A nanobody against a HicB family antitoxin

The target was a HicB family antitoxin from a type II toxin-antitoxin system of an unclassified Candidatus Omnitrophota bacterium, and the sequence used may be only one domain of the protein. The site lay where strands adjoin a helical region, on a surface mixing hydrophobic and charged side chains.

The target sequence: MKPENLVRLTVQFLQEGDTIVAYCPSLDLSAQGASLEDAKKAFQETFELFIEELNKAGKLEDVLEECGWRKAEMPNTKNGSPRWMPPRYIGNLEEEFSIPV

The starting binder, a nanobody of 124 residues: QVQLVESGGGLVQAGGSLTLSCVASGRTQVVNGLGWFRQAPGKEREFVAAIRRFRGITNYADSVKGRFTISRDDAKNTVYLQMNSLKPEETAVYYCAAGLMPLKRGRPSDADYWGQGTQVTVSS

Here is the predicted structure of the unmutated complex.
Amino acid sequence: MKPENLVRLTVQFLQEGDTIVAYCPSLDLSAQGASLEDAKKAFQETFELFIEELNKAGKLEDVLEECGWRKAEMPNTKNGSPRWMPPRYIGNLEEEFSIPV
Amino acid sequence: QVQLVESGGGLVQAGGSLTLSCVASGRTQVVNGLGWFRQAPGKEREFVAAIRRFRGITNYADSVKGRFTISRDDAKNTVYLQMNSLKPEETAVYYCAAGLMPLKRGRPSDADYWGQGTQVTVSS
């Protein structure tokens, strides 16, 4: 088993009918389940398979760049071993907005 | 790994309608784009239509807008292409395609998995 670089991702959970959708904006990746717990598990499984398939296809770096990820050098890395960093999450807005009815 | 199997091709007269189906199996949870390309003899494979998994956003080649409709049934892991008002120049092998990313740009290189194709022949 090889060591993995850890990244911190934001995953949003949306109620859509009887289904809870887990959505990761930094990868445009989603999964779903019947409960919050199911959706969390489904997202973890989907993420692992998604990264595996991208690696197999030799497309991981291209896809990360398309999604706005950037390579960055880690502090204290002597041989300049950059790792991928997702787009910075800087916040969200929750306010009242009107729509036509 | 994702496998795609098309069906529904055949012979149809010009102005007619046909529905293609594509059943996906395997690791379908990693597929974020599903769609259709077609290839006429002696031509390059060209984009027809695609549907994005999240939110079901669709996109179409200009030549088929208003006549073709892509849709999906998640319970059956199936994507459909409804083709109306068919023209003889739409005679081609139609391929189901799946991408790890949405097929927004409509390039064959964006697809990661392909079906074996189904022949559509439109007679005048």

Every structure and outcome here was computed, and no binding was ever measured. Residues are numbered sequentially along each chain, without an antibody numbering scheme, and substitutions always refer to the binder. Each mutant was built on the running best and compared with it, beginning with the starting nanobody, which the model could not place reliably on the target.

A111V, in CDR3, gave a predicted gain and became the running best. The nanobody now had a defined pose, in which V111 only grazed the target's K59. So light a touch hardly explained the gain, although the branched side chain may have steadied the loop.

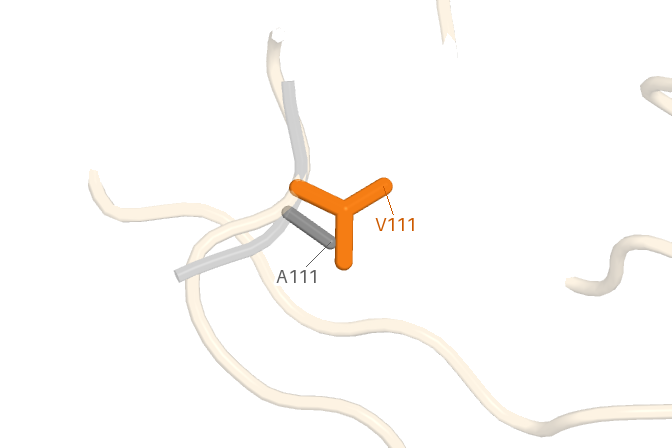
A111V, with the old side chain in gray and the new in orange; target residues are blue in close-ups, but none is near enough to appear here. The close-ups each come from a single predicted structure, whose polar contacts are dashed; the text follows the consensus of the predictions, so the two can differ.

F54Y, in CDR2, was predicted to be tolerated, with no real change, and the running best stayed as it was. Phenylalanine had rested on the target's strand residues L14, V21 and Y23. Tyrosine kept V21 and Y23 and exchanged L14 for S30, suggesting that the patch could accommodate a hydroxyl on the same ring without rewarding it.

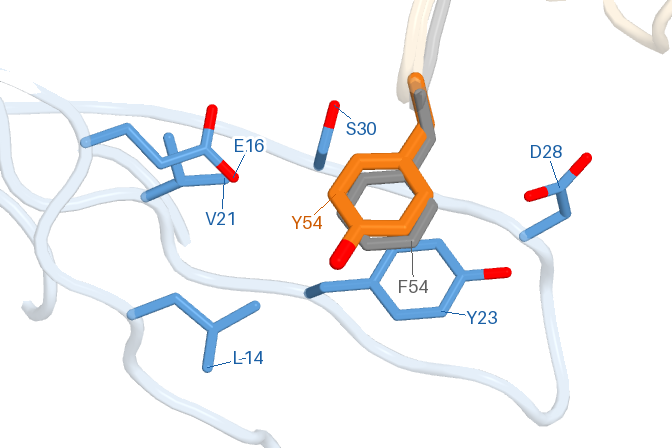
F54Y beside target residues L14, E16, V21, Y23, D28 and S30.

With V30M, in CDR1, computed binding went down, and the valine was kept. It had packed against L49 and F50 in the target's helical region, whereas the methionine mutant could not be placed with confidence. A compact side chain probably suited this hydrophobic spot better than a long, flexible one.

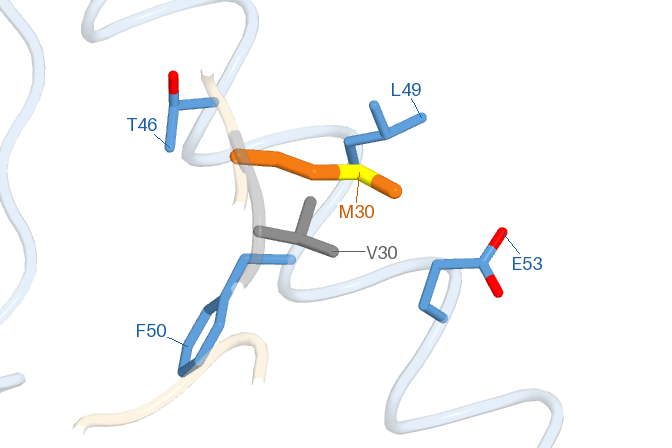
V30M with the target's T46, L49, F50 and E53.

R55G, in CDR2, made the nanobody less likely to bind, by the model, and was dropped. The arginine had no consistent partner on the target, so the contacts did not explain why the pose became uncertain. Glycine may have loosened the loop or removed a useful positive charge near an acidic surface.

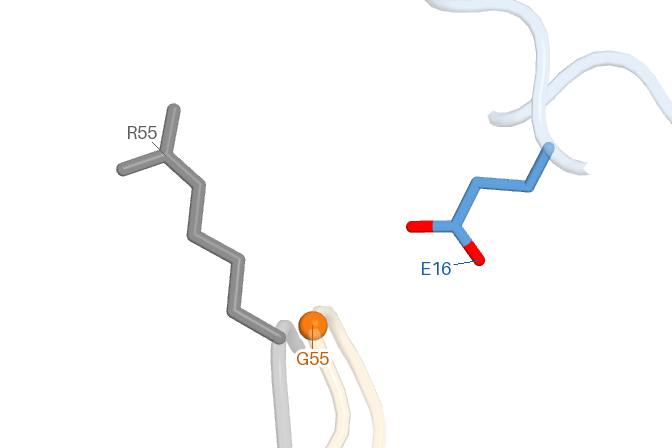
R55G and the target's E16.

R27S, in CDR1, was predicted to be damaging and was not kept. The arginine had formed salt bridges with the target's E52 and E53, despite lying near the like charge of K56. Serine has neither the reach nor the charge to replace them, a likely reason that no dependable pose remained.

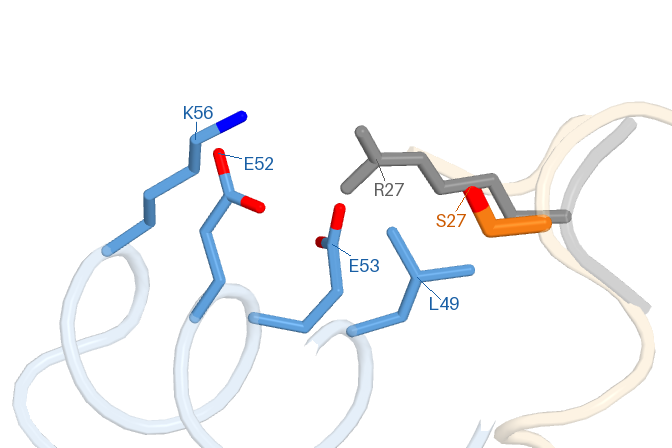
R27S with target residues L49, E52, E53 and K56.

F54L brought a predicted loss, leaving the running best unchanged. The mutant had no trustworthy pose to inspect. Leucine is hydrophobic, but it lacks the flat ring that had covered the target's L14, V21 and Y23, so hydrophobicity alone seemed insufficient here.

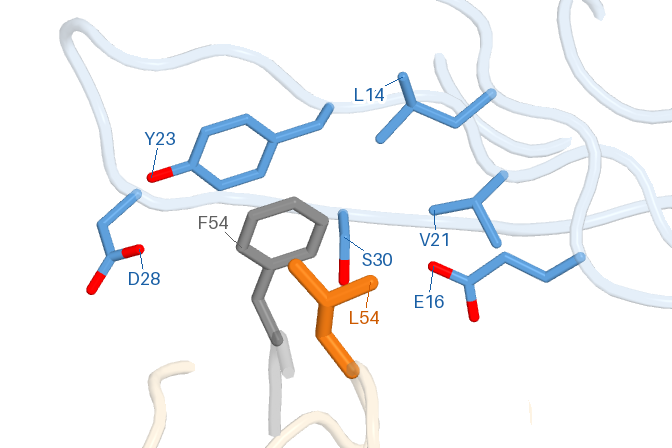
F54L among the target's L14, E16, V21, Y23, D28 and S30.

N32I + V111R sent computed binding sharply down and was discarded. In CDR1, N32 had brushed the target's D28, L29, S30 and F50, while V111 had skimmed K59, and the mutant had no reliable placement. Isoleucine removed a polar amide near an aspartate, and arginine brought positive charge toward a lysine, but their effects could not be separated in this mutant.

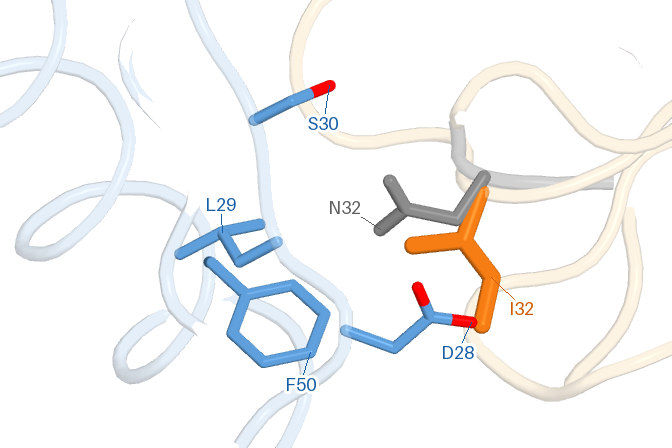
N32I, laid onto the earlier design's pose, with target residues D28, L29, S30 and F50.

F54W was less likely to bind, by the model, and was also set aside. The phenylalanine's packing on the target's L14, V21 and Y23 gave way to an uncertain pose. Since tyrosine had been tolerated and leucine had not, the patch appeared to prefer a single aromatic ring, with the larger indole perhaps an awkward fit.

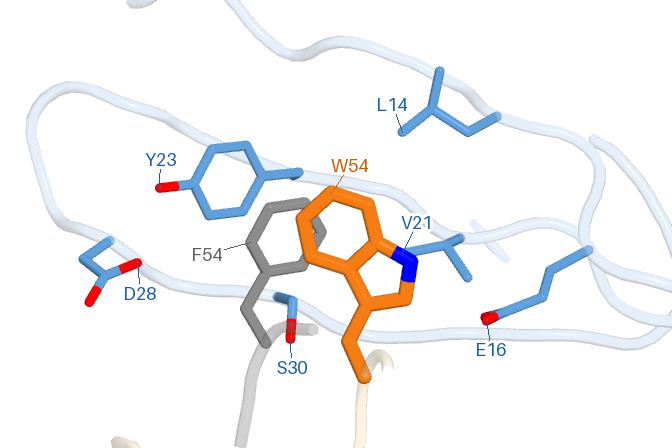
F54W beside the target's L14, E16, V21, Y23, D28 and S30.

L100F, in CDR3, produced a large predicted gain and joined A111V in the running best. Leucine had packed on the target's E53 and L54. Phenylalanine held both and extended to F50, A57 and K59, while the binder's Q29 picked up packing on the target's T46. The broader ring probably filled a surface that leucine had only partly covered, built from hydrophobic residues and the aliphatic stems of charged ones.

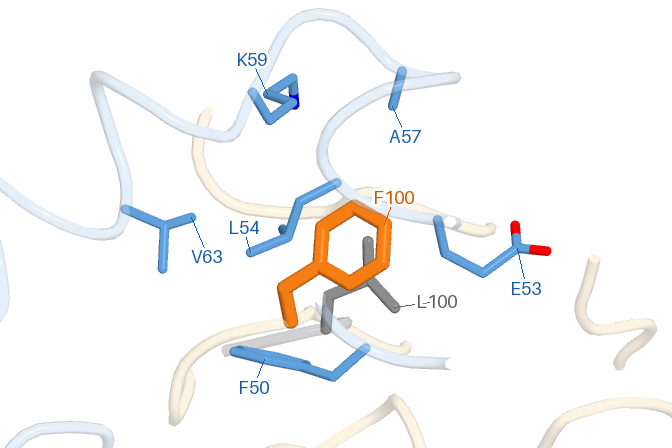
L100F with target residues F50, E53, L54, A57, K59 and V63.

R55G, repeated on this new background, gave a predicted loss and was not retained. Arginine now grazed the target's L14, and glycine made no lasting contact, although the binder's P102 came to rest on the target's D28. These small changes explained little, leaving loop flexibility or charge as possible causes.

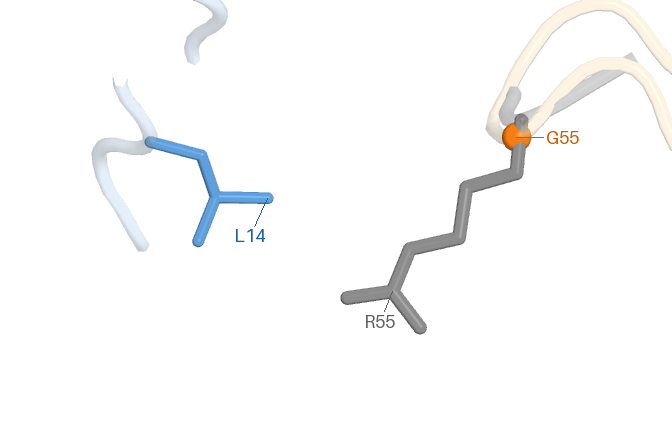
R55G next to the target's L14.

F54L, also retried, was predicted to be severely damaging and was dropped. With the ring gone from the target's L14, V21 and Y23, the model again could not settle on a pose. The broader helical contact of the binder's F100 apparently could not compensate for the change on the strands.

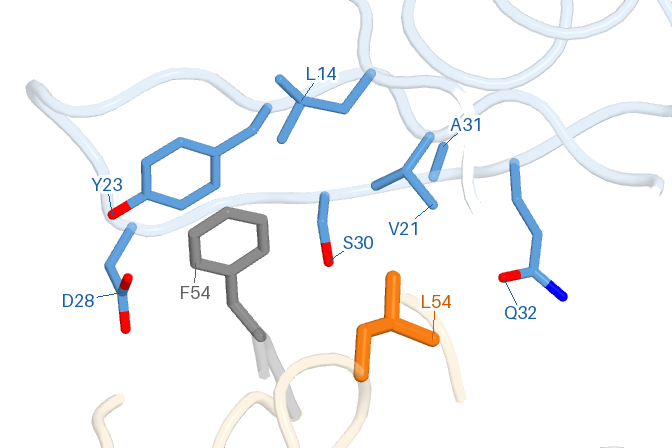
F54L, laid onto the earlier design's pose, with the target's L14, V21, Y23, D28, S30, A31 and Q32.

R27P + F54W caused a large predicted loss, so the running best stood. Proline still packed on the target's L49 and E53, as arginine had, but lost the salt bridges to E52 and E53. Tryptophan kept the target's L14, V21 and Y23 and added S30. Elsewhere, the binder's R53 gained a hydrogen bond to the backbone of the target's S30, and the binder's Q1 lost its backbone hydrogen bond to the target's E53. Both positions had fared poorly with serine or tryptophan alone, respectively, so either substitution could have contributed.

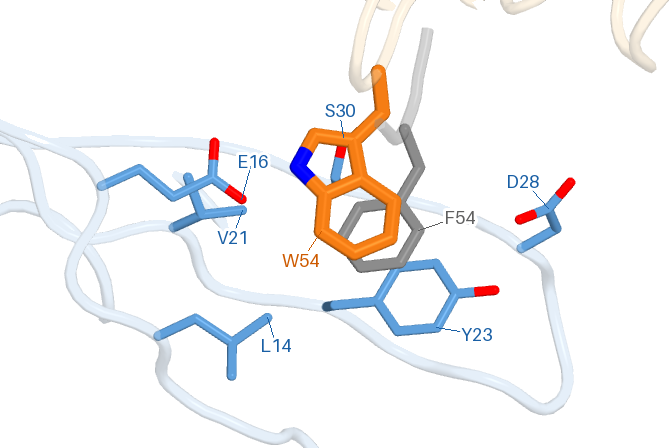
F54W, from the double mutant, with target residues L14, E16, V21, Y23, D28 and S30.

R52G, in CDR2, left the nanobody far less likely to bind, by the model, and the arginine stayed. It had hydrogen-bonded to the target's Y23 and formed a salt bridge with D28. Glycine could do neither, and no convincing pose survived, which suggested that this arginine was a polar anchor on the strands.

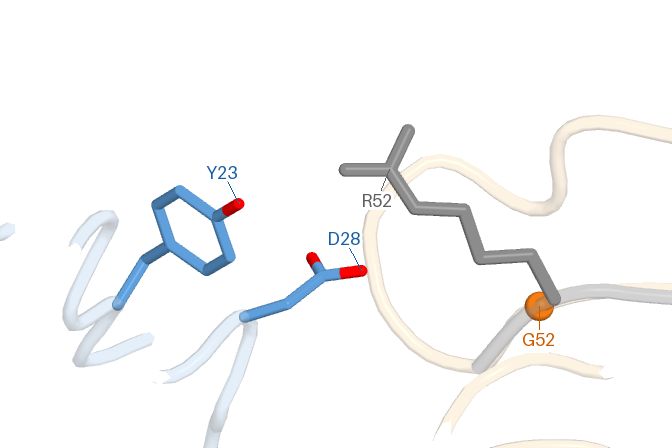
R52G with the target's Y23 and D28.

R53K + I57S, both in CDR2, was predicted to be advantageous, and the pair entered the running best. Where arginine had only brushed the target's S30, lysine hydrogen-bonded to its backbone. Neither residue at binder position 57 made steady contact, and the binder's Q29 lost its packing on the target's L49. The new bond may have helped, as may a more polar residue at 57, but neither substitution was tested alone.

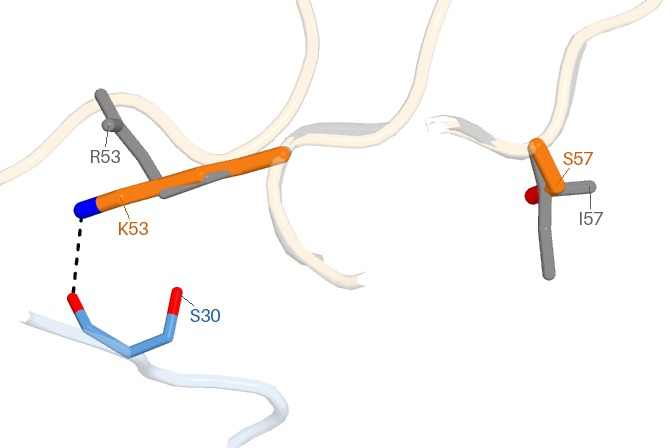
R53K + I57S, shown with the target's S30.

For R27T + N32T, computed binding went down, and neither was carried forward. T27 merely skimmed the target's L49 and E53, without the arginine's salt bridges. T32 remained a marginal contact, keeping the target's D28 and L29 and trading S30 and F50 for L27. The binder's Y113 also lost its hydrogen bond to the target's E53. The missing charge fitted the earlier results at position 27, though N32T may have shared responsibility.

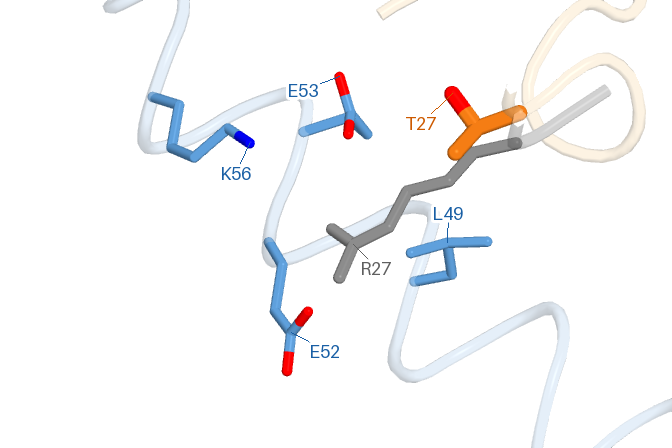
R27T, from the double mutant, with target residues L49, E52, E53 and K56.

V111R on its own gave a predicted loss, and valine was retained. Both side chains only just reached the target's K59, but with arginine the binder's Y113 no longer hydrogen-bonded to the target's E53. A long, positive side chain near a lysine may have disturbed this end of CDR3.

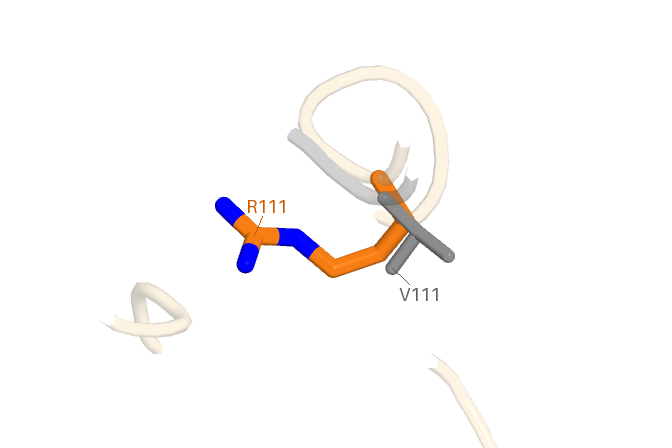
V111R, with no target residue near enough to be drawn.

R52K was predicted to be damaging and was not adopted. Lysine preserved the salt bridge to the target's D28 but lost the hydrogen bond to Y23, while the binder's F54 gained packing on the target's S30. Charge alone therefore seemed inadequate, probably because arginine's broad guanidinium group could serve both partners at once.

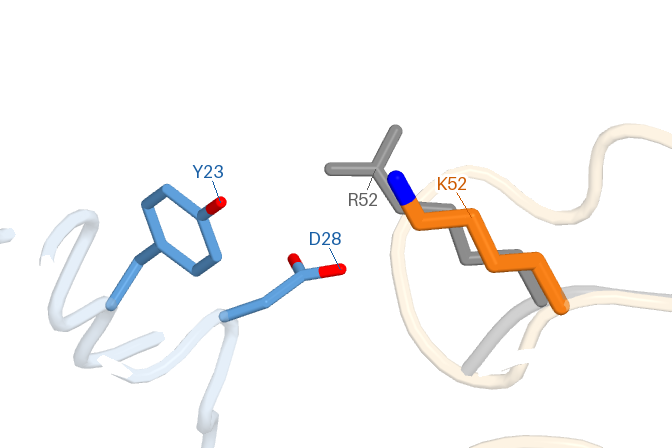
R52K with the target's Y23 and D28.

The best design overall carried R53K + I57S + L100F + A111V. By the model it was far more likely to bind than the starting nanobody, although its predicted interface was only moderately confident.

Its sequence: QVQLVESGGGLVQAGGSLTLSCVASGRTQVVNGLGWFRQAPGKEREFVAAIRKFRGSTNYADSVKGRFTISRDDAKNTVYLQMNSLKPEETAVYYCAAGFMPLKRGRPSDVDYWGQGTQVTVSS

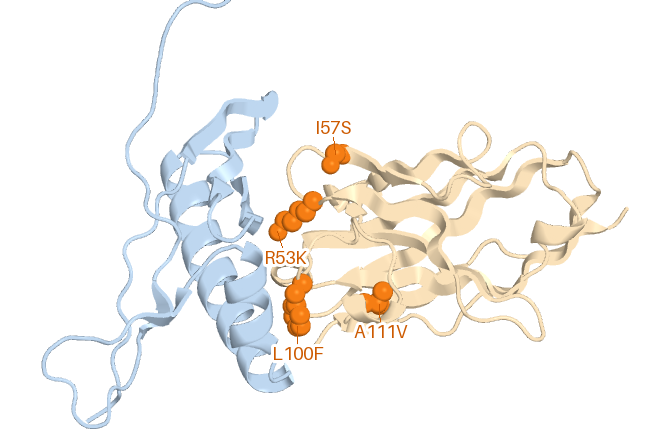
The final complex, with the target in pale blue, the binder in pale orange and the side chains that differ from the start as orange spheres.

Taken together, the predictions favored a binder with an aromatic ring on each part of the site. On the helical side, phenylalanine at binder position 100 covered the target's F50, E53, L54, A57 and K59, next to a compact valine at 30 on the target's L49, F50 and E53. On the strands, the target's L14, V21 and Y23 favored a single ring at binder position 54, either phenylalanine or tyrosine.

Around these, the predictions favored arginines facing the target's acids: R27 for E52 and E53, R52 for D28 along with Y23, and R55, which in the final model formed a salt bridge with E16. Valine did best at binder position 111, and K53 and S57 were supported only as a pair. The binder's Q1 and Y113 hydrogen-bonded to the target's E53, and its Q29, M101 and D112 met the target's T46, V63/E66/C67 and K59, respectively, but none of these binder residues was varied.

The substitutions to avoid, by the model, were leucine or tryptophan at binder position 54, methionine at 30, glycine at 55, arginine at 111, an uncharged residue at 27, and glycine or even lysine at 52.